A tyrosine on a strand of YabP, a sporulation protein from Clostridia, was the largest aromatic residue of a site otherwise made mostly of aliphatic, polar and acidic side chains. The binder was a nanobody, numbered here sequentially along its chain. All structures and outcomes were computed rather than measured, with each effect judged by comparing predicted interfaces.

Target: MEDKMGECVLSLINREKMQITGVNNVASYDEAEIVIQTVLGILVVKGAGMHITNLNLEDGNLTVDGYINKLEFSEDKGAKLRDKSKGIFSRLIR

Starting nanobody: QVQLQESGGGLVQPGGSLRLSCAASGSVNLILIMGWYRQAPGKQREQVATITDRGKANYADSVKGRFTISRDNAKNTVYLQMNSLKPEDTAVYYCNATELLPDRGLRQSWGQGTQVTVSS

The two are predicted to dock like this:
Amino acid sequence: MEDKMGECVLSLINREKMQITGVNNVASYDEAEIVIQTVLGILVVKGAGMHITNLNLEDGNLTVDGYINKLEFSEDKGAKLRDKSKGIFSRLIR
Amino acid sequence: QVQLQESGGGLVQPGGSLRLSCAASGSVNLILIMGWYRQAPGKQREQVATITDRGKANYADSVKGRFTISRDNAKNTVYLQMNSLKPEDTAVYYCNATELLPDRGLRQSWGQGTQVTVSS
């Protein structure tokens, strides 16, 4: 019996539309920043006027429309999410 | 958690029409996206149509021009008008809602499904 690793496929069309597979959760959403938990780690998407137009967390699919400026897999965001325990936004104490 | 109730499914002949409805209740959060997915026997569940709280719709290619999604935000209800139905549209149709939580996270809920059968 073969175990198959999850895939995270990211398609960026004209920097106006992004389609992502392998999505486990959307940890934070607004029009300038979307923080996505994927099978490969925490993906941070930065842009302007971003709207999620399709989300199916059972299949792990996400579609975002808007202007896409930066895509980053963030080790730091992953550590901060685990440390927060749904707690206080730690960046505000500085 | 939002509760979703679908209605409007049934048996229809090819070329016919049906209108599905899905009412959401029990949520104080903004429902960012509502939509319809379907699953035929032996197939994976697939997106049919979604609509945002601002009215932007997205359709699967297989239903473009035949299906229309609409939404009444005051009633938290989404509708799917299905015209020119074909046997390949036969499936269980599931309502889906995505809530924007106060911490900016998203929470997704599914209805129990309504059967649509297109057959003579």

The nanobody met two stretches of the target, Asn25 to Glu31 and His51 to Asp59, using its three binding loops (CDR1 to CDR3) and its framework. Each design made one substitution in the current lead, initially the starting sequence.

## Design 1: Leu100Ala

Changing leucine 100 to alanine in CDR3 brought a large predicted loss. The leucine had only grazed the target's Tyr29, yet the variant could not be placed reliably on the target. So light a contact hardly explained this; the leucine may also have supported its own loop.

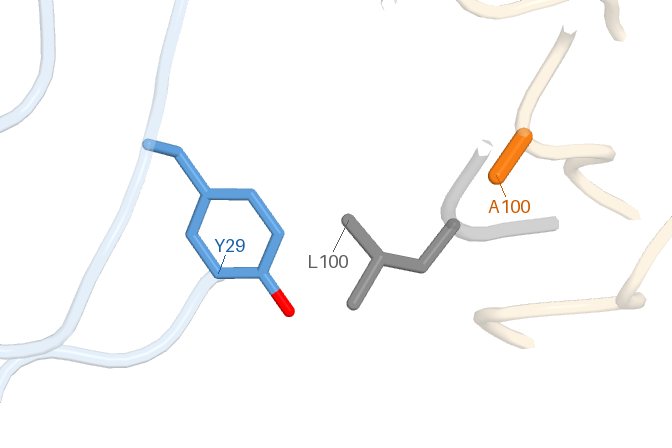
Leucine 100 to alanine beside Tyr29, with the old side chain gray, the new one orange and target residues blue. In every panel, a dashed line is a polar contact in that particular model; the text counts only contacts that most of the models share.

## Design 2: Arg104Gly

With arginine 104 to glycine, also in CDR3, the design ranked far worse. The arginine had rested against the target's Ser28, formed a salt bridge with Asp30 and hydrogen-bonded backbone to backbone with Tyr29. Glycine removed the side chain and probably loosened the loop, and no dependable binding mode emerged.

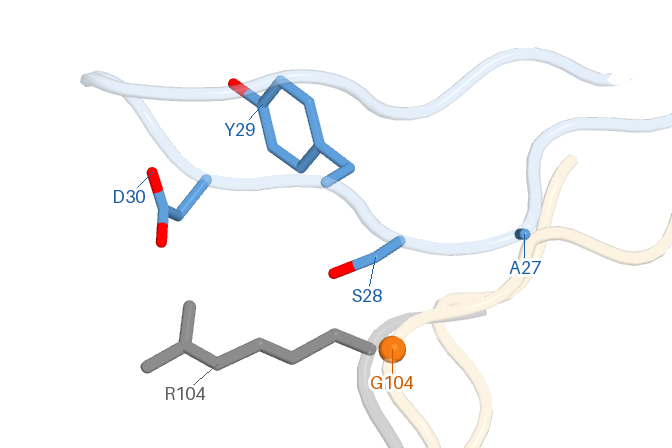
Arginine 104 to glycine, overlaid on the earlier pose, near the target's Ala27 to Asp30.

## Design 3: Ile33Leu

The predicted effect of isoleucine 33 to leucine, in CDR1, was strongly positive. Leucine kept the packing against the target's Ile52 and Thr53 and extended it to Asn54, although the binder's Leu106 lost touch with Leu55. Moving the branch farther from the backbone apparently suited this strand. This became the current lead.

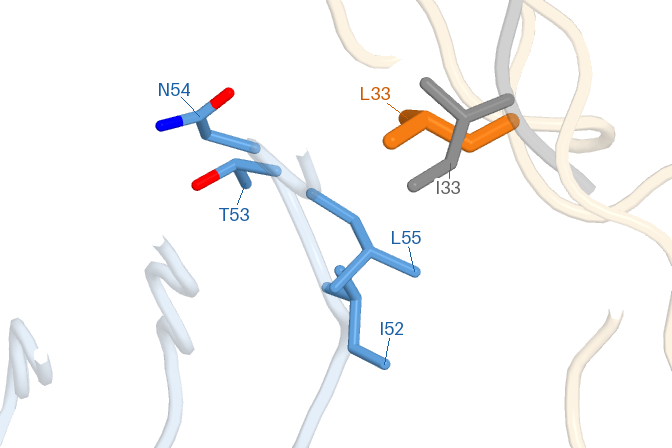
Isoleucine 33 to leucine beside the target's Ile52 to Leu55.

## Design 4: Arg104Leu

Substituting arginine 104 to leucine ranked much lower. In the current lead, the arginine had hydrogen-bonded to the backbone of the target's Tyr29 and both lain against and paired with Asp30. Leucine offered no polar tip, perhaps explaining why its placement on the target was uncertain.

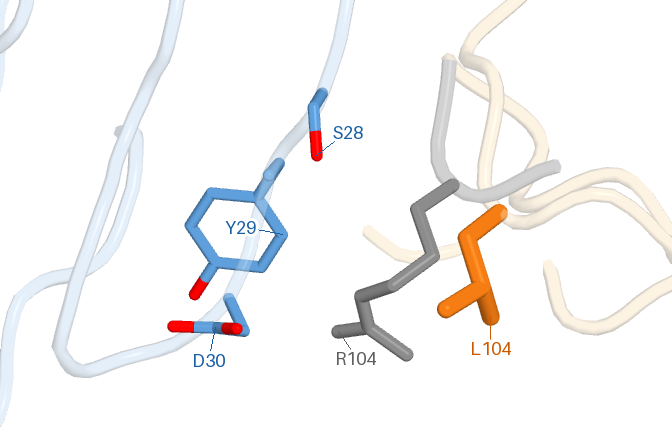
Arginine 104 to leucine, overlaid on the earlier pose, near the target's Ser28, Tyr29 and Asp30.

## Design 5: Arg104His

Arginine 104 to histidine gave a large predicted loss, with no trustworthy complex. Histidine can donate hydrogen bonds, but it is shorter and mostly neutral, so it probably could not reproduce arginine's contacts with the target's Tyr29 and Asp30.

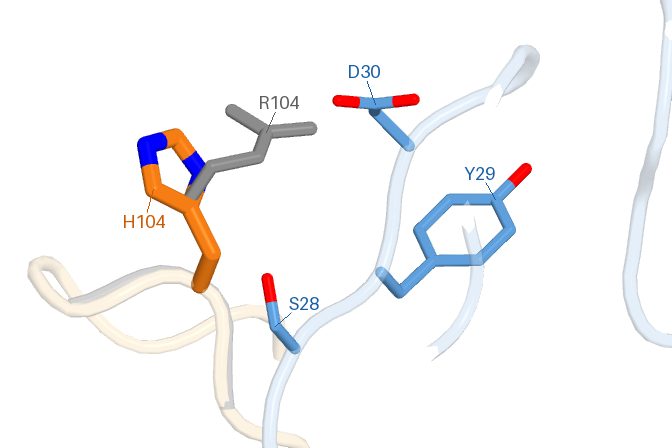
Arginine 104 to histidine, overlaid on the earlier pose, near the target's Ser28, Tyr29 and Asp30.

## Design 6: Leu106Ile

Leucine 106 to isoleucine, in CDR3, ranked worse. Leucine had packed against the target's Val26 and Tyr29 and made a backbone hydrogen bond with Val26. Isoleucine still touched Val26, but exchanged Tyr29 for Leu55 and lost that bond, suggesting that branching near the backbone disturbed the pairing.

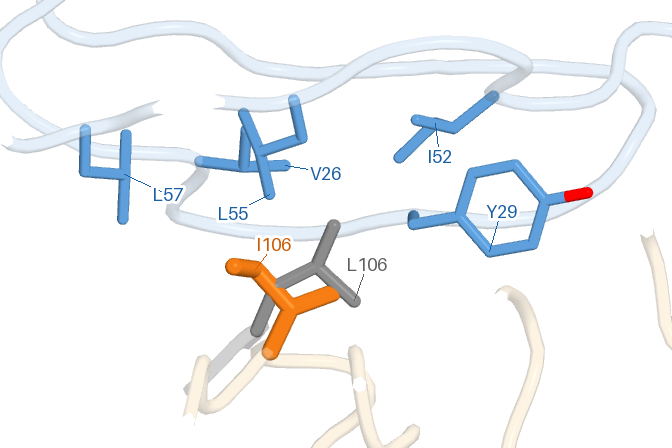
Leucine 106 to isoleucine among the target's Val26, Tyr29, Ile52, Leu55 and Leu57.

## Design 7: Leu33Arg

For leucine 33 to arginine, the predicted effect was strongly negative. Leucine's snug contact with the target's Ile52, Thr53 and Asn54 gave way to an unresolved binding mode. A long, charged side chain was probably hard to bury there.

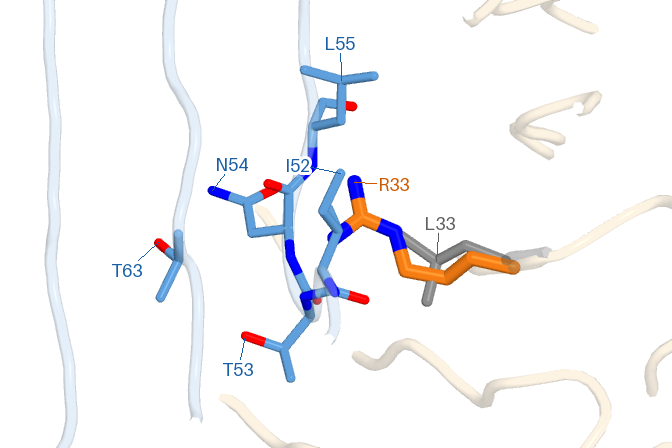
Leucine 33 to arginine, overlaid on the earlier pose, near the target's Ile52 to Leu55 and Thr63.

## Design 8: Leu106Phe

The design carrying leucine 106 to phenylalanine ranked far lower and had no reliable position on the target. Phenylalanine was hydrophobic too, but its rigid ring may have been too large for leucine's place against the target's Val26 and Tyr29.

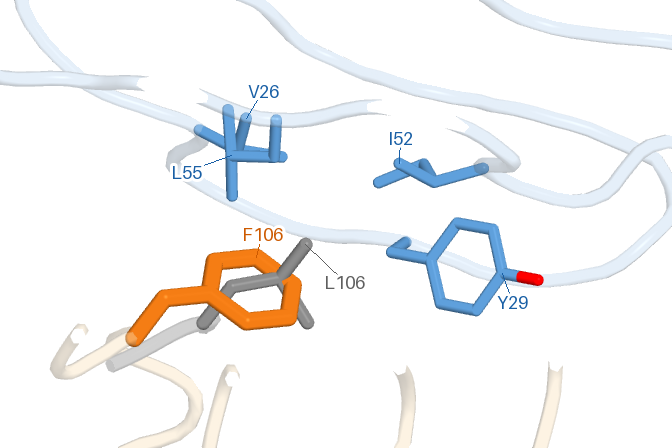
Leucine 106 to phenylalanine among the target's Val26, Tyr29, Ile52 and Leu55.

## Design 9: Gly105Ile

A large predicted loss followed glycine 105 to isoleucine in CDR3. Glycine had skimmed the target's Val26, Ala27 and Ser28, whereas isoleucine only brushed Ala27. The binder's Arg104 gained packing against Tyr29, but Leu106 lost its backbone bond to Val26, as though the branched side chain had displaced the loop.

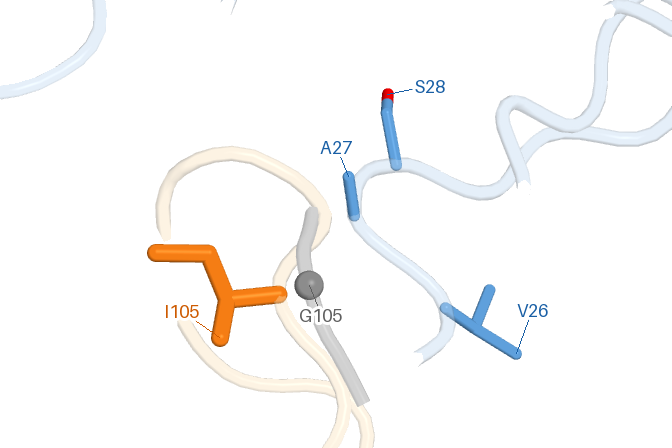
Glycine 105 to isoleucine facing the target's Val26, Ala27 and Ser28.

## Design 10: Arg104Tyr

Arginine 104 to tyrosine ranked far worse. The arginine's contacts with the target's Tyr29 and Asp30 were replaced by no credible arrangement. Length and a polar tip were apparently insufficient in a stiff, uncharged side chain.

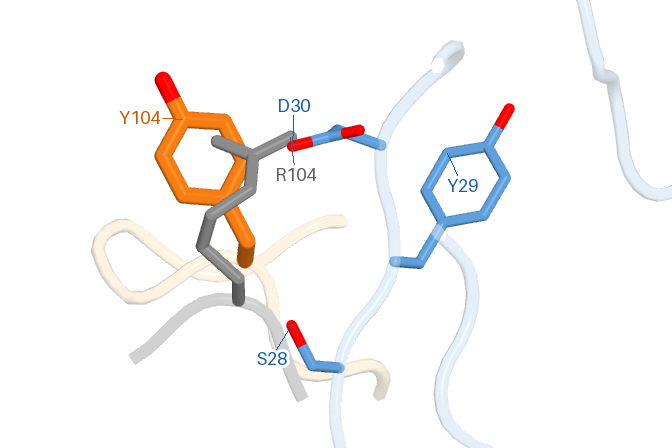
Arginine 104 to tyrosine near the target's Ser28, Tyr29 and Asp30.

## Design 11: Asn96Ser

Asparagine 96 to serine, at the base of CDR3, produced a predicted gain. Asparagine had scarcely reached the target's Leu55, serine made no persistent target contact, and the binder's Arg104 lost its salt bridge with Asp30. These contacts did not explain the gain, though they suggested that the bridge itself was dispensable. The serine joined Leu33 in the current lead.

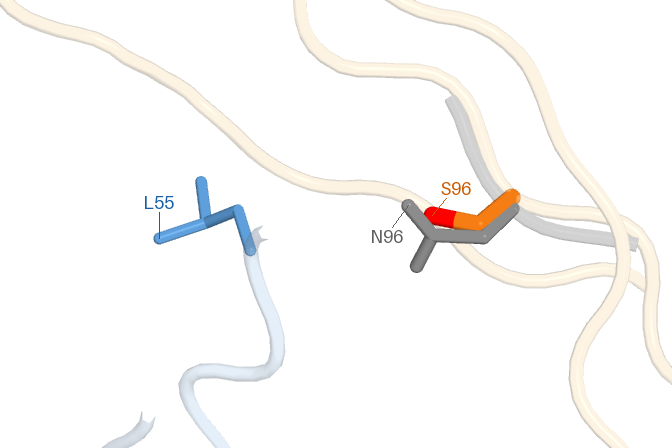
Asparagine 96 to serine near the target's Leu55.

## Design 12: Leu33Phe

Changing leucine 33 to phenylalanine had a strongly negative predicted effect. The ring kept the target's Ile52 but traded Thr53 and Asn54 for Leu55, while the binder's Thr98 lost its own packing against Leu55. The extra bulk may have crowded the threonine out.

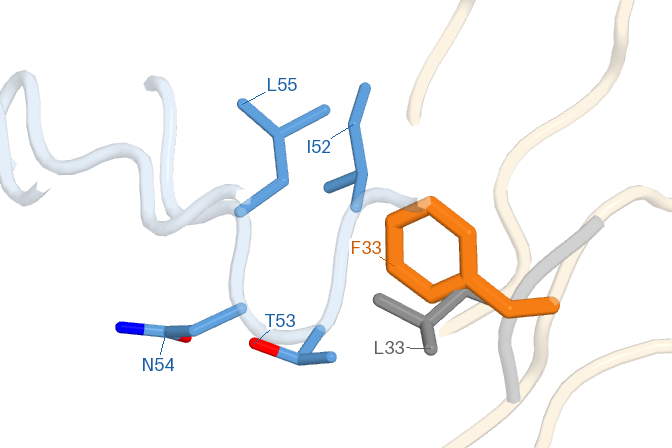
Leucine 33 to phenylalanine beside the target's Ile52 to Leu55.

## Design 13: Gly105Pro

Glycine 105 to proline left the ranking essentially unchanged. Proline settled against the target's Ala27, which glycine had only skimmed, and the binder's Arg104 regained its bridge to Asp30. The ring's constraint on the backbone may have offset these contacts. The current lead kept glycine.

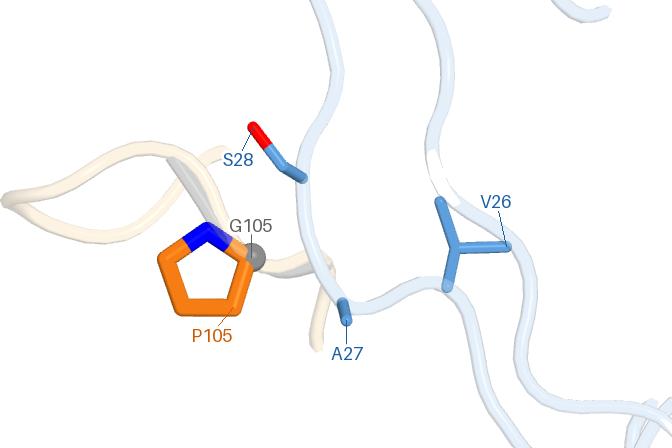
Glycine 105 to proline facing the target's Val26, Ala27 and Ser28.

## Design 14: Thr98Asn

With threonine 98 to asparagine in CDR3, the design ranked lower. Threonine had packed against the target's Leu55, but the more polar asparagine hardly met it. Elsewhere, the binder's Leu33, Leu106 and Gln108 lost packing against Asn54, Tyr29 and Leu55, respectively. New contacts with the target's Ala27, Ser28 and Leu57 apparently did not compensate.

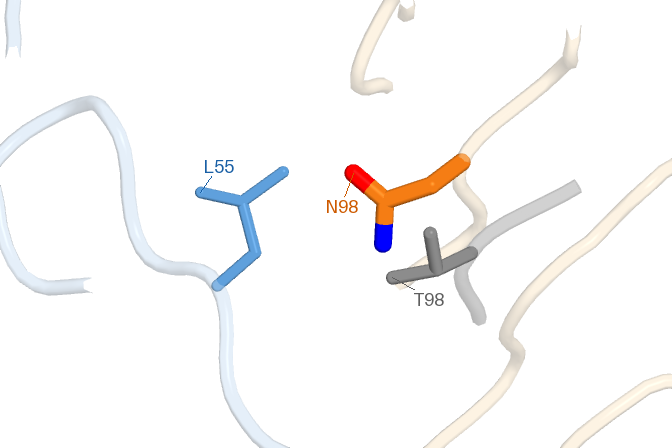
Threonine 98 to asparagine beside the target's Leu55.

## Design 15: Thr98Glu

Threonine 98 to glutamate caused a large predicted loss and left the binding mode in doubt. Putting a negative charge where threonine had touched the target's hydrophobic Leu55 was probably costly, particularly at an already acidic site.

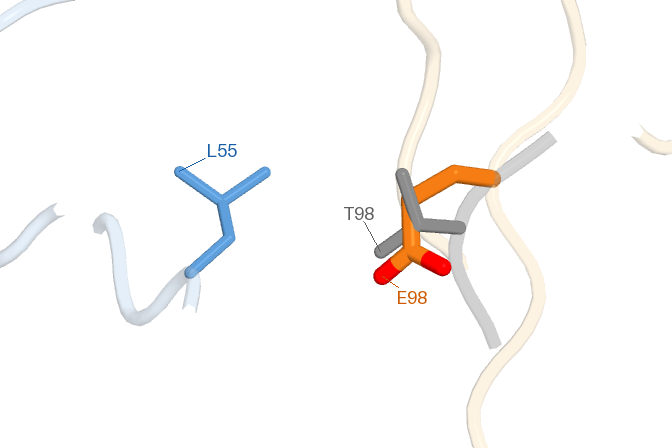
Threonine 98 to glutamate beside the target's Leu55.

## Design 16: Gly105Ala

Glycine 105 to alanine ranked higher. Glycine's glancing contacts became packing against the target's Ala27, with no other contacts lost. A methyl group seemed to fill the space without isoleucine's bulk or proline's constraint, and this became the current lead.

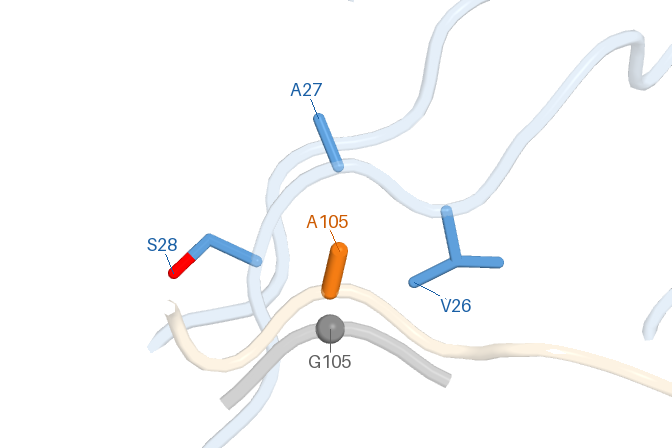
Glycine 105 to alanine facing the target's Val26, Ala27 and Ser28.

## What the predictions favored

The best design combined isoleucine 33 to leucine, asparagine 96 to serine and glycine 105 to alanine. It ranked far better than the start, with a confidently predicted interface.

Final nanobody: QVQLQESGGGLVQPGGSLRLSCAASGSVNLILLMGWYRQAPGKQREQVATITDRGKANYADSVKGRFTISRDNAKNTVYLQMNSLKPEDTAVYYCSATELLPDRALRQSWGQGTQVTVSS

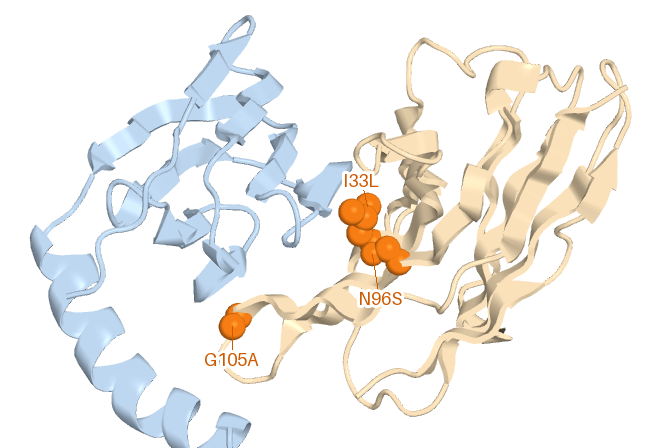
The final complex, with the target pale blue, the binder pale orange and the substituted side chains as orange spheres.

Along the target's Val26 to Asp30, the predictions favored backbone pairing by CDR3, with arginine at binder position 104, alanine at 105 and leucine at 106, supported by Leu100 against Tyr29. Along Ile52 to Leu55, they favored leucine at binder position 33 and threonine at 98, with a small serine nearby at 96.

The binder's Tyr37, Gln47, Thr50 and Gln108 added hydrogen bonds to that second stretch, while Arg45, Arg54 and Lys56 paired with the target's Glu58, Glu31 and Asp65. These positions were never varied, so their importance remained untested.

The substitutions to avoid were charges at binder positions 33 and 98, a polar amide at 98, aromatic rings at 33 and 106, isoleucine at 33, 105 and 106, alanine at 100, and every tested replacement of Arg104. Overall, the predictions favored closely fitted aliphatic side chains that left the backbone pairing intact.